Engineer: The target is a thioesterase family protein from Periweissella.

Target sequence: MIAIGTQNKLSLTVTLADTAVTFKSGSLPVLATPRLIALCEEAACQLIESTLENQQTTVGTLINVQHLAASPIGQTVTVTCTLIAHKDRKFQFAIEAIDAQQVVAQGYHERVLVDADKFMKKISDK

Starting nanobody, numbered sequentially along the chain: DVQLVESGGGLVQPGGSLRLSCAASESIFSIHTLAWYRQGPGEQRELVAVILLDGRTFYADSVKGRFTISRDNAKNMVYLLMSNLRPEDTAVYYCNRIPPGPWGQGTQVTVSS

The predicted pose of the binder on its target:
């Protein structure tokens, strides 16, 4: 059983591949917001991975993150994901990202527990 | 670094109420998720209430419906209104941001008949 307040951290050192210009989400060679969001989701998935039984996974259903500062190529950004609530099948997380200089993002994320095979079957039958 | 000062604790009878306050030395609360934690003797510090920047709140099951967290970013304050207190709520209460920075001294809440 995972306790409320449990945390996971992940870091990314920004490369050209991680930038807005490469993601086509902007024109500058700075960490792309969608790449930061992917890091946030990865940290959340890792945090709760040990609570999952076989066939279980989670899907993201809400991401609300403010990207407060730009991070250039070569800068390391660290996301901390904190489990702040777990009710039924829903996991709710607080998100913060920092670099050596400042808080670069903060926000909130939700994931929902699903049976992987059942979930994929419903999508396939559409 | 930001200093956190908790206050408002005390001795109270079961069923009673207290309002805890937390002040920060700088205006850093305006961009952070804020929380109250508590720690009983020999126990780990546990998260009991959370308030997001957008005002959404979350509570541990053990306090849901009895505790209310609120924030005043202009004053750099976070509050915990505790009602219908029980002996198991006895603990030192701490505020912090999430993820936590350096801890304050906390404020003792004792619920005893």
């Amino acid at each position: 059983m995972i306790a409320i307040g449990t945390q996971n951290k992940l870091s990314l050192t920004v490369t050209l591949a991680d930038t807005a210009v490469t993601f086509k989400s902007g024109s500058l060679p700075v960490l792309a917001t969608p790449r930061l969001i992917a890091l946030c989701e990865e940290a959340a998935c890792q945090l709760i991975e040990s609570t999952l039984e076989n066939q279980q996974t989670t899907v993201g259903t809400l991401i609300n993150v403010q990207h407060l500062a730009a991070s250039p190529i070569g800068q390391t950004v660290t996301v901390t994901c904190t489990l702040i609530a777990h009710k039924d099948r829903k996991f709710q997380f607080a998100i913060e990202a920092i670099d050596a200089q400042q808080v670069v993002a903060q926000g909130y994320h939700e994931r929902v527990l699903v049976d992987a095979d059942k979930f994929m079957k419903k999508i396939s039958d559409k | 670094d930001v200093q956190l000062v908790e206050s408002g604790g005390g001795l109270v009878q079961p069923g009673g109420s207290l309002r805890l306050s937390c002040a920060a030395s700088e205006s850093i609360f305006s961009i952070h998720t804020l929380a109250w934690y508590r720690q009983g003797p020999g126990e780990q510090r546990e998260l009991v209430a959370v308030i997001l920047l957008d005002g959404r709140t979350f509570y541990a099951d053990s306090v849901k419906g009895r505790f209310t967290i609120s924030r005043d970013n202009a004053k750099n304050m976070v509050y915990l209104l505790m009602s219908n207190l029980r002996p198991e709520d006895t603990a030192v209460y701490y505020c912090n941001r999430i993820p936590p920075g350096p801890w304050g001294q906390g404020t003792q809440v004792t619920v005893s008949s």

Analyst: All structures and binding effects discussed here are computed predictions, not measurements.

Engineer: What does the binder mutation L52Q do?

Analyst: It is predicted to bind much worse. L52, in CDR2, rests against the target's Y108, whereas the glutamine variant cannot be placed reliably. A polar amide may be a poor partner for that aromatic ring.

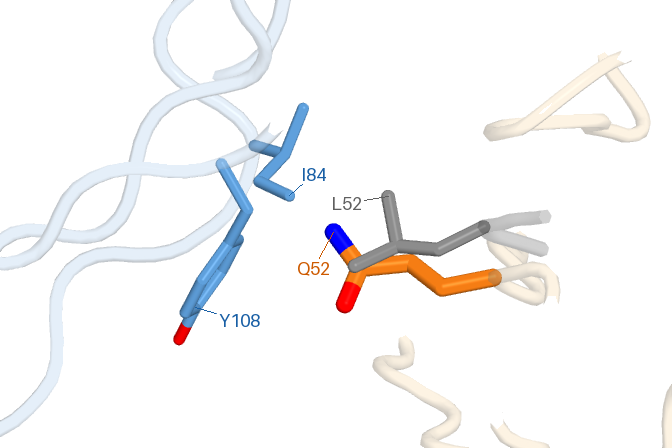
L52Q near I84 and Y108, with the old side chain gray, the new one orange and target residues blue. Here and below, any dashes link polar atoms that lie close in one sampled model; some don't hold up in repeat predictions, and the text doesn't count them.

Engineer: And H32Y+L52M?

Analyst: Computed binding goes down. The original H32, in CDR1, hydrogen-bonds to the target's E96, and L52 meets its Y108. With both replaced the pose is uncertain, and either mutation could be responsible.

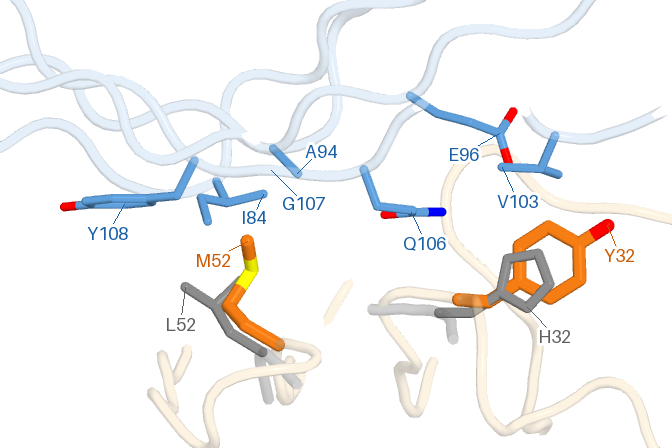
H32Y+L52M with target residues including E96 and Y108.

Engineer: What about T33Y in CDR1?

Analyst: It is predicted to be deleterious. T33 only grazes the target's A94 and Q106, and no dependable pose emerges with tyrosine. There may be too little room for a ring.

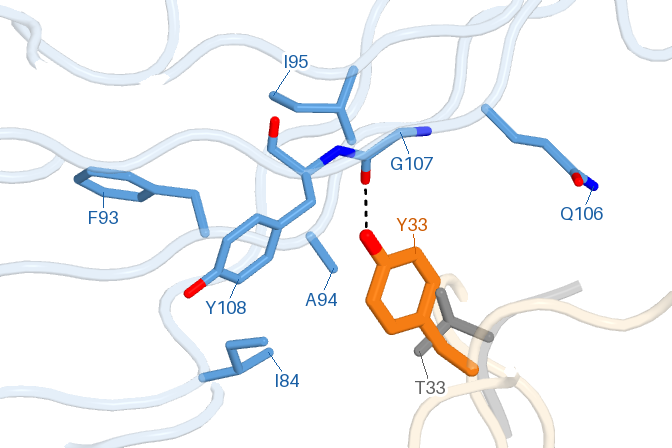
T33Y with target residues including A94 and Q106.

Engineer: How does P99T in CDR3 fare?

Analyst: Computed binding goes up sharply, making this the running best. Proline lies against the target's T80 and E96; threonine keeps the T80 contact and hydrogen-bonds to E96. The binder's I98 gains a backbone hydrogen bond to the target's Q7 and contact with A94, although framework L47 loses the target's I84. Removing proline's constraint plausibly lets the loop settle against the target.

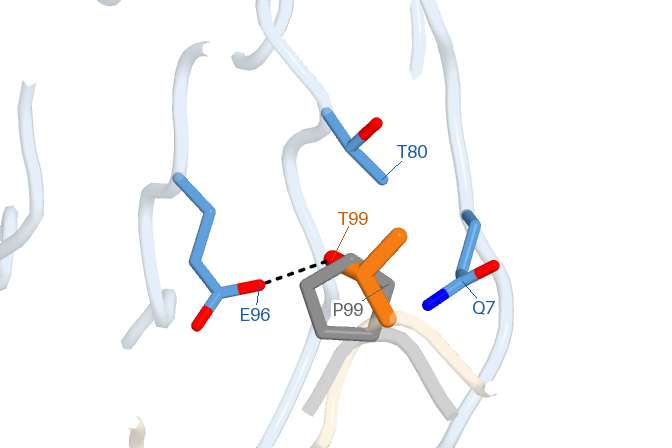
P99T beside the target's Q7, T80 and E96.

Engineer: With T99 carried forward, what does P100F do?

Analyst: It is predicted to bind much worse. P100 skims the target's Q7, phenylalanine presses against it, and T99 adds packing with the target's E96. These gains don't explain the decline; perhaps this proline helps shape CDR3.

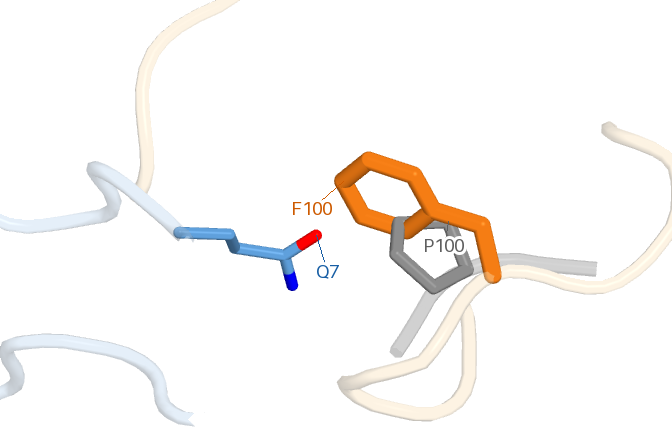
P100F beside the target's Q7.

Engineer: And H32Y+T33A?

Analyst: The pair is predicted to be strongly deleterious. Position 32 trades its hydrogen bond to the target's E96 for contact with V103. Position 33 goes from brushing the target's A94 and Q106 to brushing E96. The lost bond may matter, but neither mutation is isolated.

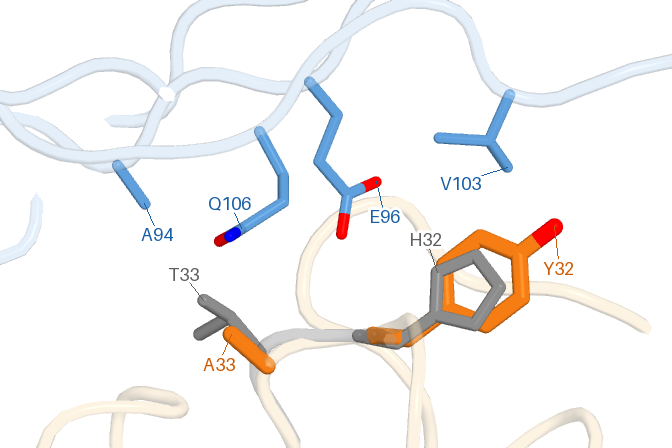
H32Y+T33A with the target's A94, E96, V103 and Q106.

Engineer: What happens with T33H+R56F+T99R?

Analyst: Computed binding goes down steeply. In the running best, T33 lightly touches the target, R56 in CDR2 leans on its Y108, and T99 engages its T80 and E96. The variant has no trustworthy pose. Crowding at 33 or 99 is possible, but the three effects can't be separated.

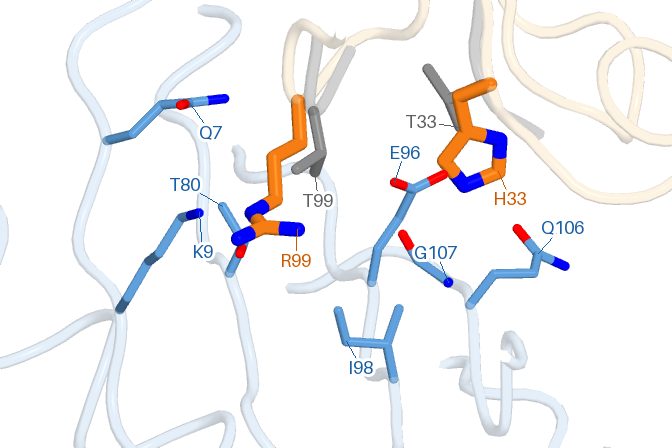
T33H and T99R, laid onto the earlier design's pose, near target residues including T80, E96 and Q106.

Engineer: And R56V+P100S?

Analyst: This variant is predicted to bind far worse, and its placement is unclear. Valine may be too short to reach the target's Y108 as arginine does, while serine may loosen the loop where P100 grazes the target's Q7.

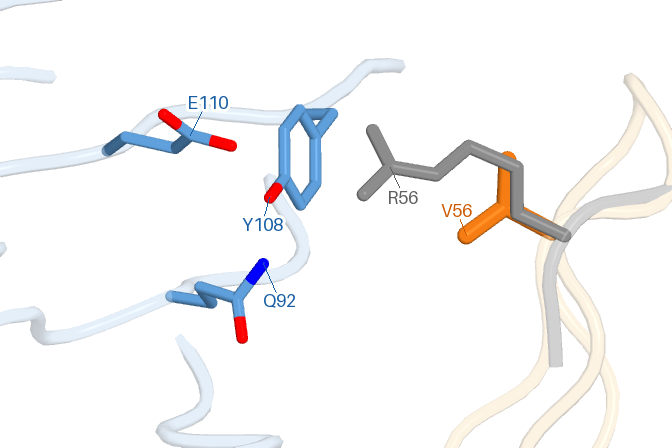
R56V, laid onto the earlier design's pose, near the target's Q92, Y108 and E110.

Engineer: What does H32V+T99V do?

Analyst: It is predicted to bind better and becomes the running best. Both positions give up hydrogen bonds to the target's E96. V32 only brushes E96 and V103, while V99 nestles against T80 and E96. Meanwhile the binder's R97, in CDR3, forms a salt bridge with E96. That charged partner may more than replace the lost bonds, though neither valine can be credited alone.

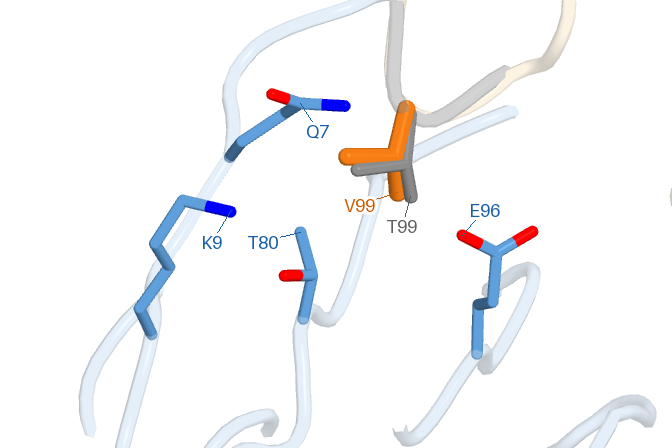
T99V with the target's Q7, K9, T80 and E96.

Engineer: Keeping both valines, what about I98V?

Analyst: Computed binding goes down. Like isoleucine, valine makes the backbone hydrogen bond to the target's Q7 and touches T82 and A94. The contacts don't explain the difference, though one carbon fewer probably fills the space less well.

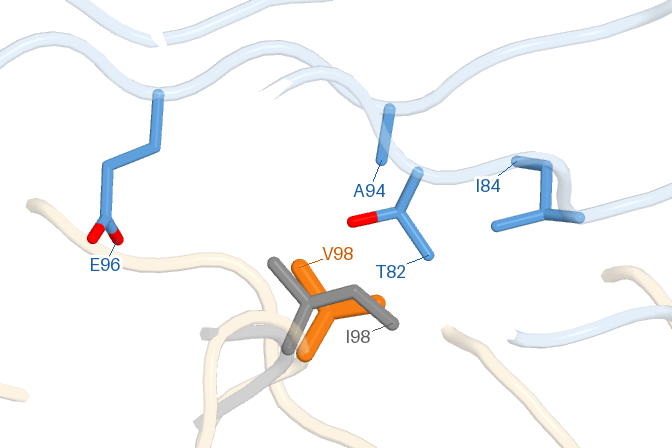
I98V with the target's T82, I84, A94 and E96.

Engineer: And L52T+R56Y+F58Y, all in CDR2?

Analyst: The combination is predicted to be highly deleterious. All three original residues meet the target's Y108, and F58 also covers its I84 and Q92. No reliable pose remains, so disruption of this cluster is only an inference.

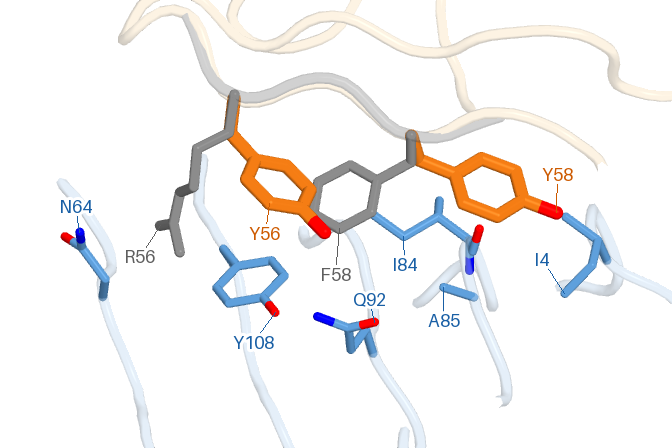
R56Y and F58Y, laid onto the earlier design's pose, near target residues including I84, Q92 and Y108.

Engineer: How does F29S+I98V do?

Analyst: It is predicted to bind much worse. Position 29, in CDR1, has no lasting target contact with either residue. V98 keeps the target's T82 and A94 but loses the bond to Q7. The backbones of binder S30 and V32 now hydrogen-bond to the target's Q106, which binder L53 leaves. Since I98V alone does less predicted harm, F29S seems to add to it here, perhaps by shifting CDR1.

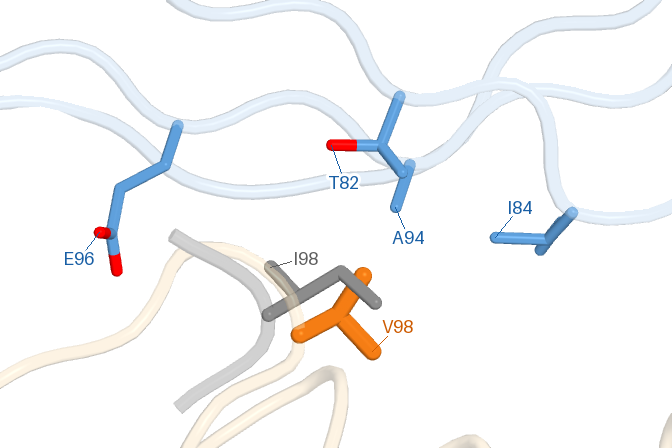
I98V with the target's T82, I84, A94 and E96.

Engineer: What about F58M?

Analyst: Computed binding goes down a great deal. Methionine reaches the same target residues, I84, Q92 and Y108. Elsewhere, binder D54 gains a hydrogen bond to the target's N64, and L47 loses its G5. A flat, rigid ring probably fits this patch better than a flexible chain.

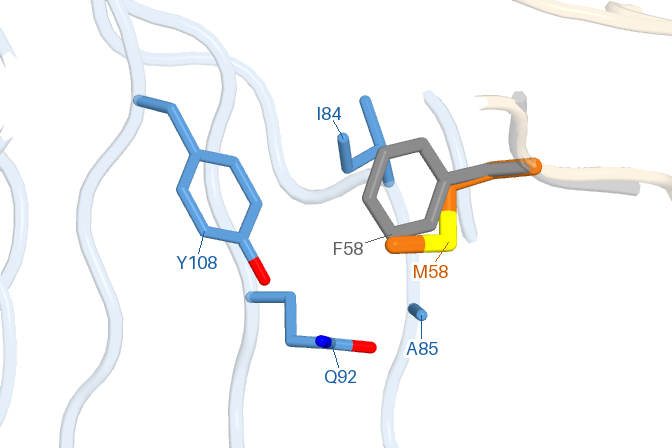
F58M with the target's I84, A85, Q92 and Y108.

Engineer: And L53I+F58K?

Analyst: That pair is predicted to bind worse. Position 53, in CDR2, stays against the target's Q106. K58 touches the target's I84, A85 and Q92 and hydrogen-bonds to Q92, but lacks phenylalanine's contact with Y108. Losing the ring may be the cost, although L53I could contribute.

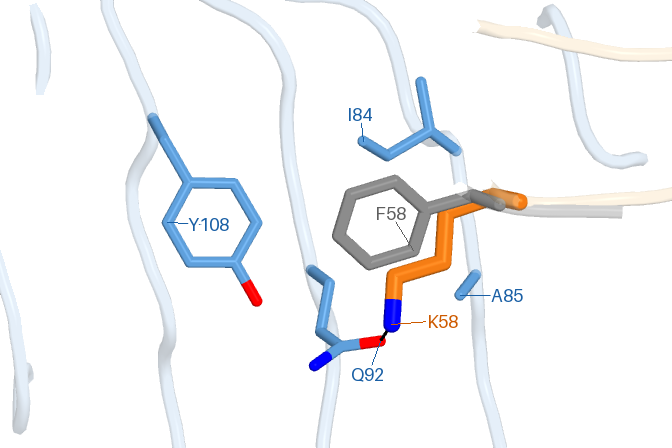
F58K with the target's I84, A85, Q92 and Y108.

Engineer: What does R97W do?

Analyst: It is predicted to be strongly deleterious. The salt bridge to the target's E96 disappears, and tryptophan finds no stable partner. Binder I31 gains a backbone hydrogen bond to the target's Q106, apparently too little to make up for the missing charge.

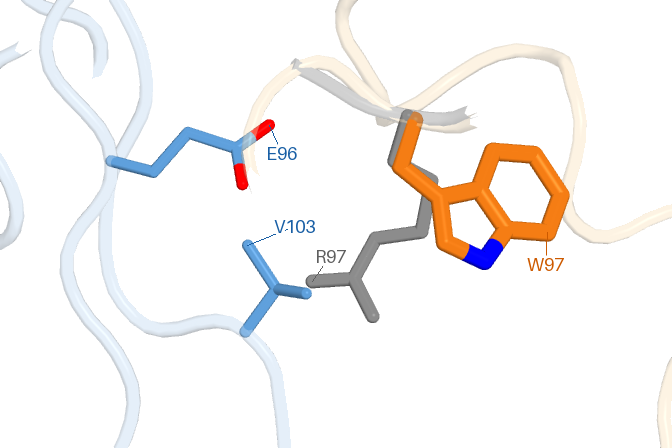
R97W near the target's E96 and V103.

Engineer: And I31M+R97V?

Analyst: Computed binding goes down markedly. In CDR1, I31 skims the target's L68, V103 and Q106, while M31 settles against L68. V97 has no persistent target contact, and binder T33 and I98 engage the target's E96 instead, T33 through hydrogen bonds. As with R97W, the lost salt bridge is a likely cause, though I31M isn't isolated.

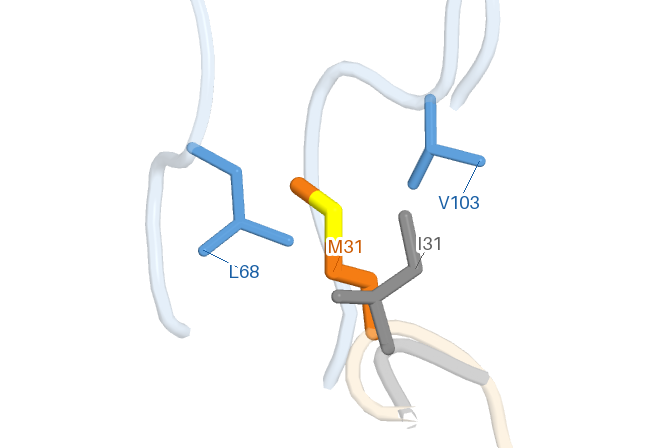
I31M with the target's L68 and V103.

Engineer: What happens with F29S+V32Y+T33A?

Analyst: It is predicted to be beneficial and becomes the running best. Where V32 brushes the target's E96 and V103, Y32 lies against Q106 and G107. A33 gives up threonine's faint contacts, and position 29 still has no steady one. Framework A60 gains the target's I4, while L53 loses Q106 and F58 loses Q92.

Each of these residues appears earlier in an unfavorable variant, so context seems to matter. This time the tyrosine replaces no hydrogen bond, R97 already pairs with the target's E96, and S29 and A33 may help seat the ring.

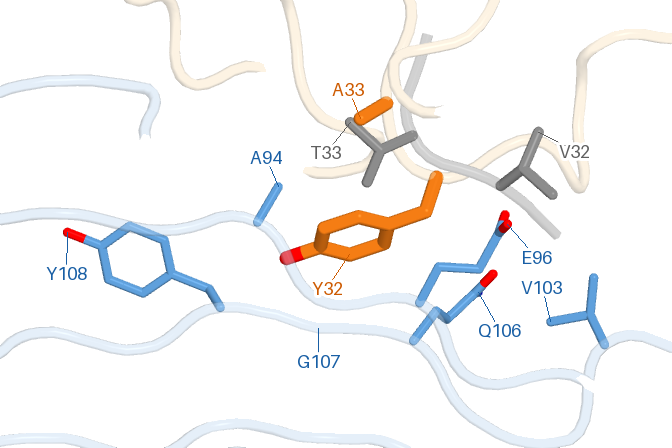
V32Y and T33A with target residues including E96, Q106 and G107.

Engineer: On that background, what about R56G+F58G+R97W?

Analyst: It is predicted to bind far worse, with no clear pose. The glycines remove side chains that meet the target's Y108, I84 and A85, and tryptophan cannot form the salt bridge to E96. All three losses could contribute.

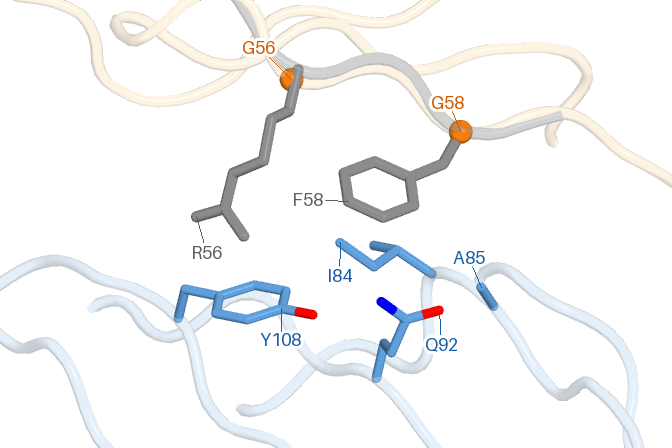
R56G and F58G, laid onto the earlier design's pose, near the target's I84, A85, Q92 and Y108.

Engineer: And I98S?

Analyst: Computed binding goes down sharply. Serine keeps the backbone hydrogen bond to the target's Q7 and adds one to T82, but loses isoleucine's packing against T82, I84 and A94. Together with I98V, this suggests that nonpolar bulk matters here.

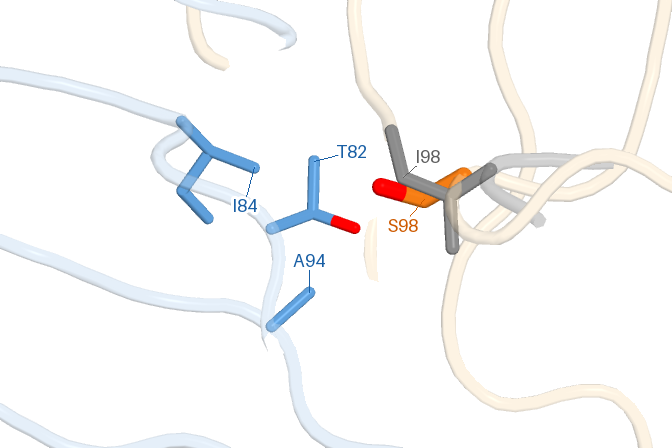
I98S with the target's T82, I84 and A94.

Engineer: Which design is best overall?

Analyst: The one carrying F29S+H32Y+T33A+P99V relative to the start. It is predicted to bind far better than the starting nanobody, with a confidently modelled interface.

Final sequence: DVQLVESGGGLVQPGGSLRLSCAASESISSIYALAWYRQGPGEQRELVAVILLDGRTFYADSVKGRFTISRDNAKNMVYLLMSNLRPEDTAVYYCNRIVPGPWGQGTQVTVSS

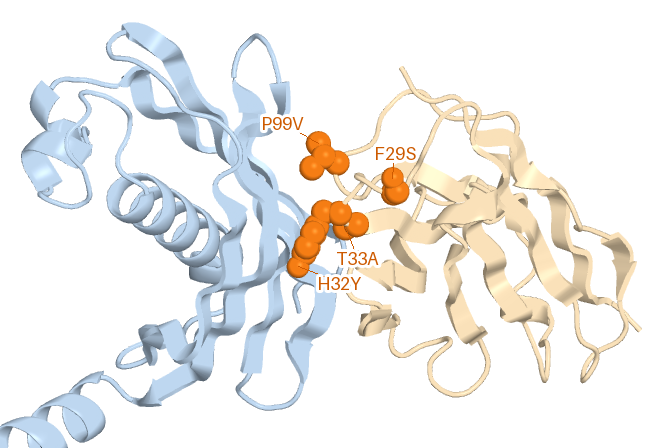
The whole final complex, with the target pale blue, the binder pale orange and side chains that differ from the start as orange spheres.

Engineer: What does this target want from a binder?

Analyst: The predictions favor nonpolar coverage of its exposed strands, plus a positive partner for its E96. In CDR3, that means R97 for the salt bridge, I98 to fill the space over the target's T82, I84 and A94 while its backbone bonds to Q7, and valine or threonine at 99 against the target's T80 and E96.

In CDR2, they favor the F58 ring and V50 over the target's I84, with R56 against its Y108 and leucine kept at 52. Framework L47 and A60 cover the target's I4. In CDR1, Y32 suits the target's Q106 and G107, but is favored only alongside S29, A33 and V99.

They disfavor shrinking I98, removing the charge at 97, or replacing F58 with a flexible chain. Also best avoided are a ring at 33, glutamine at 52, proline at 99 and phenylalanine in place of P100.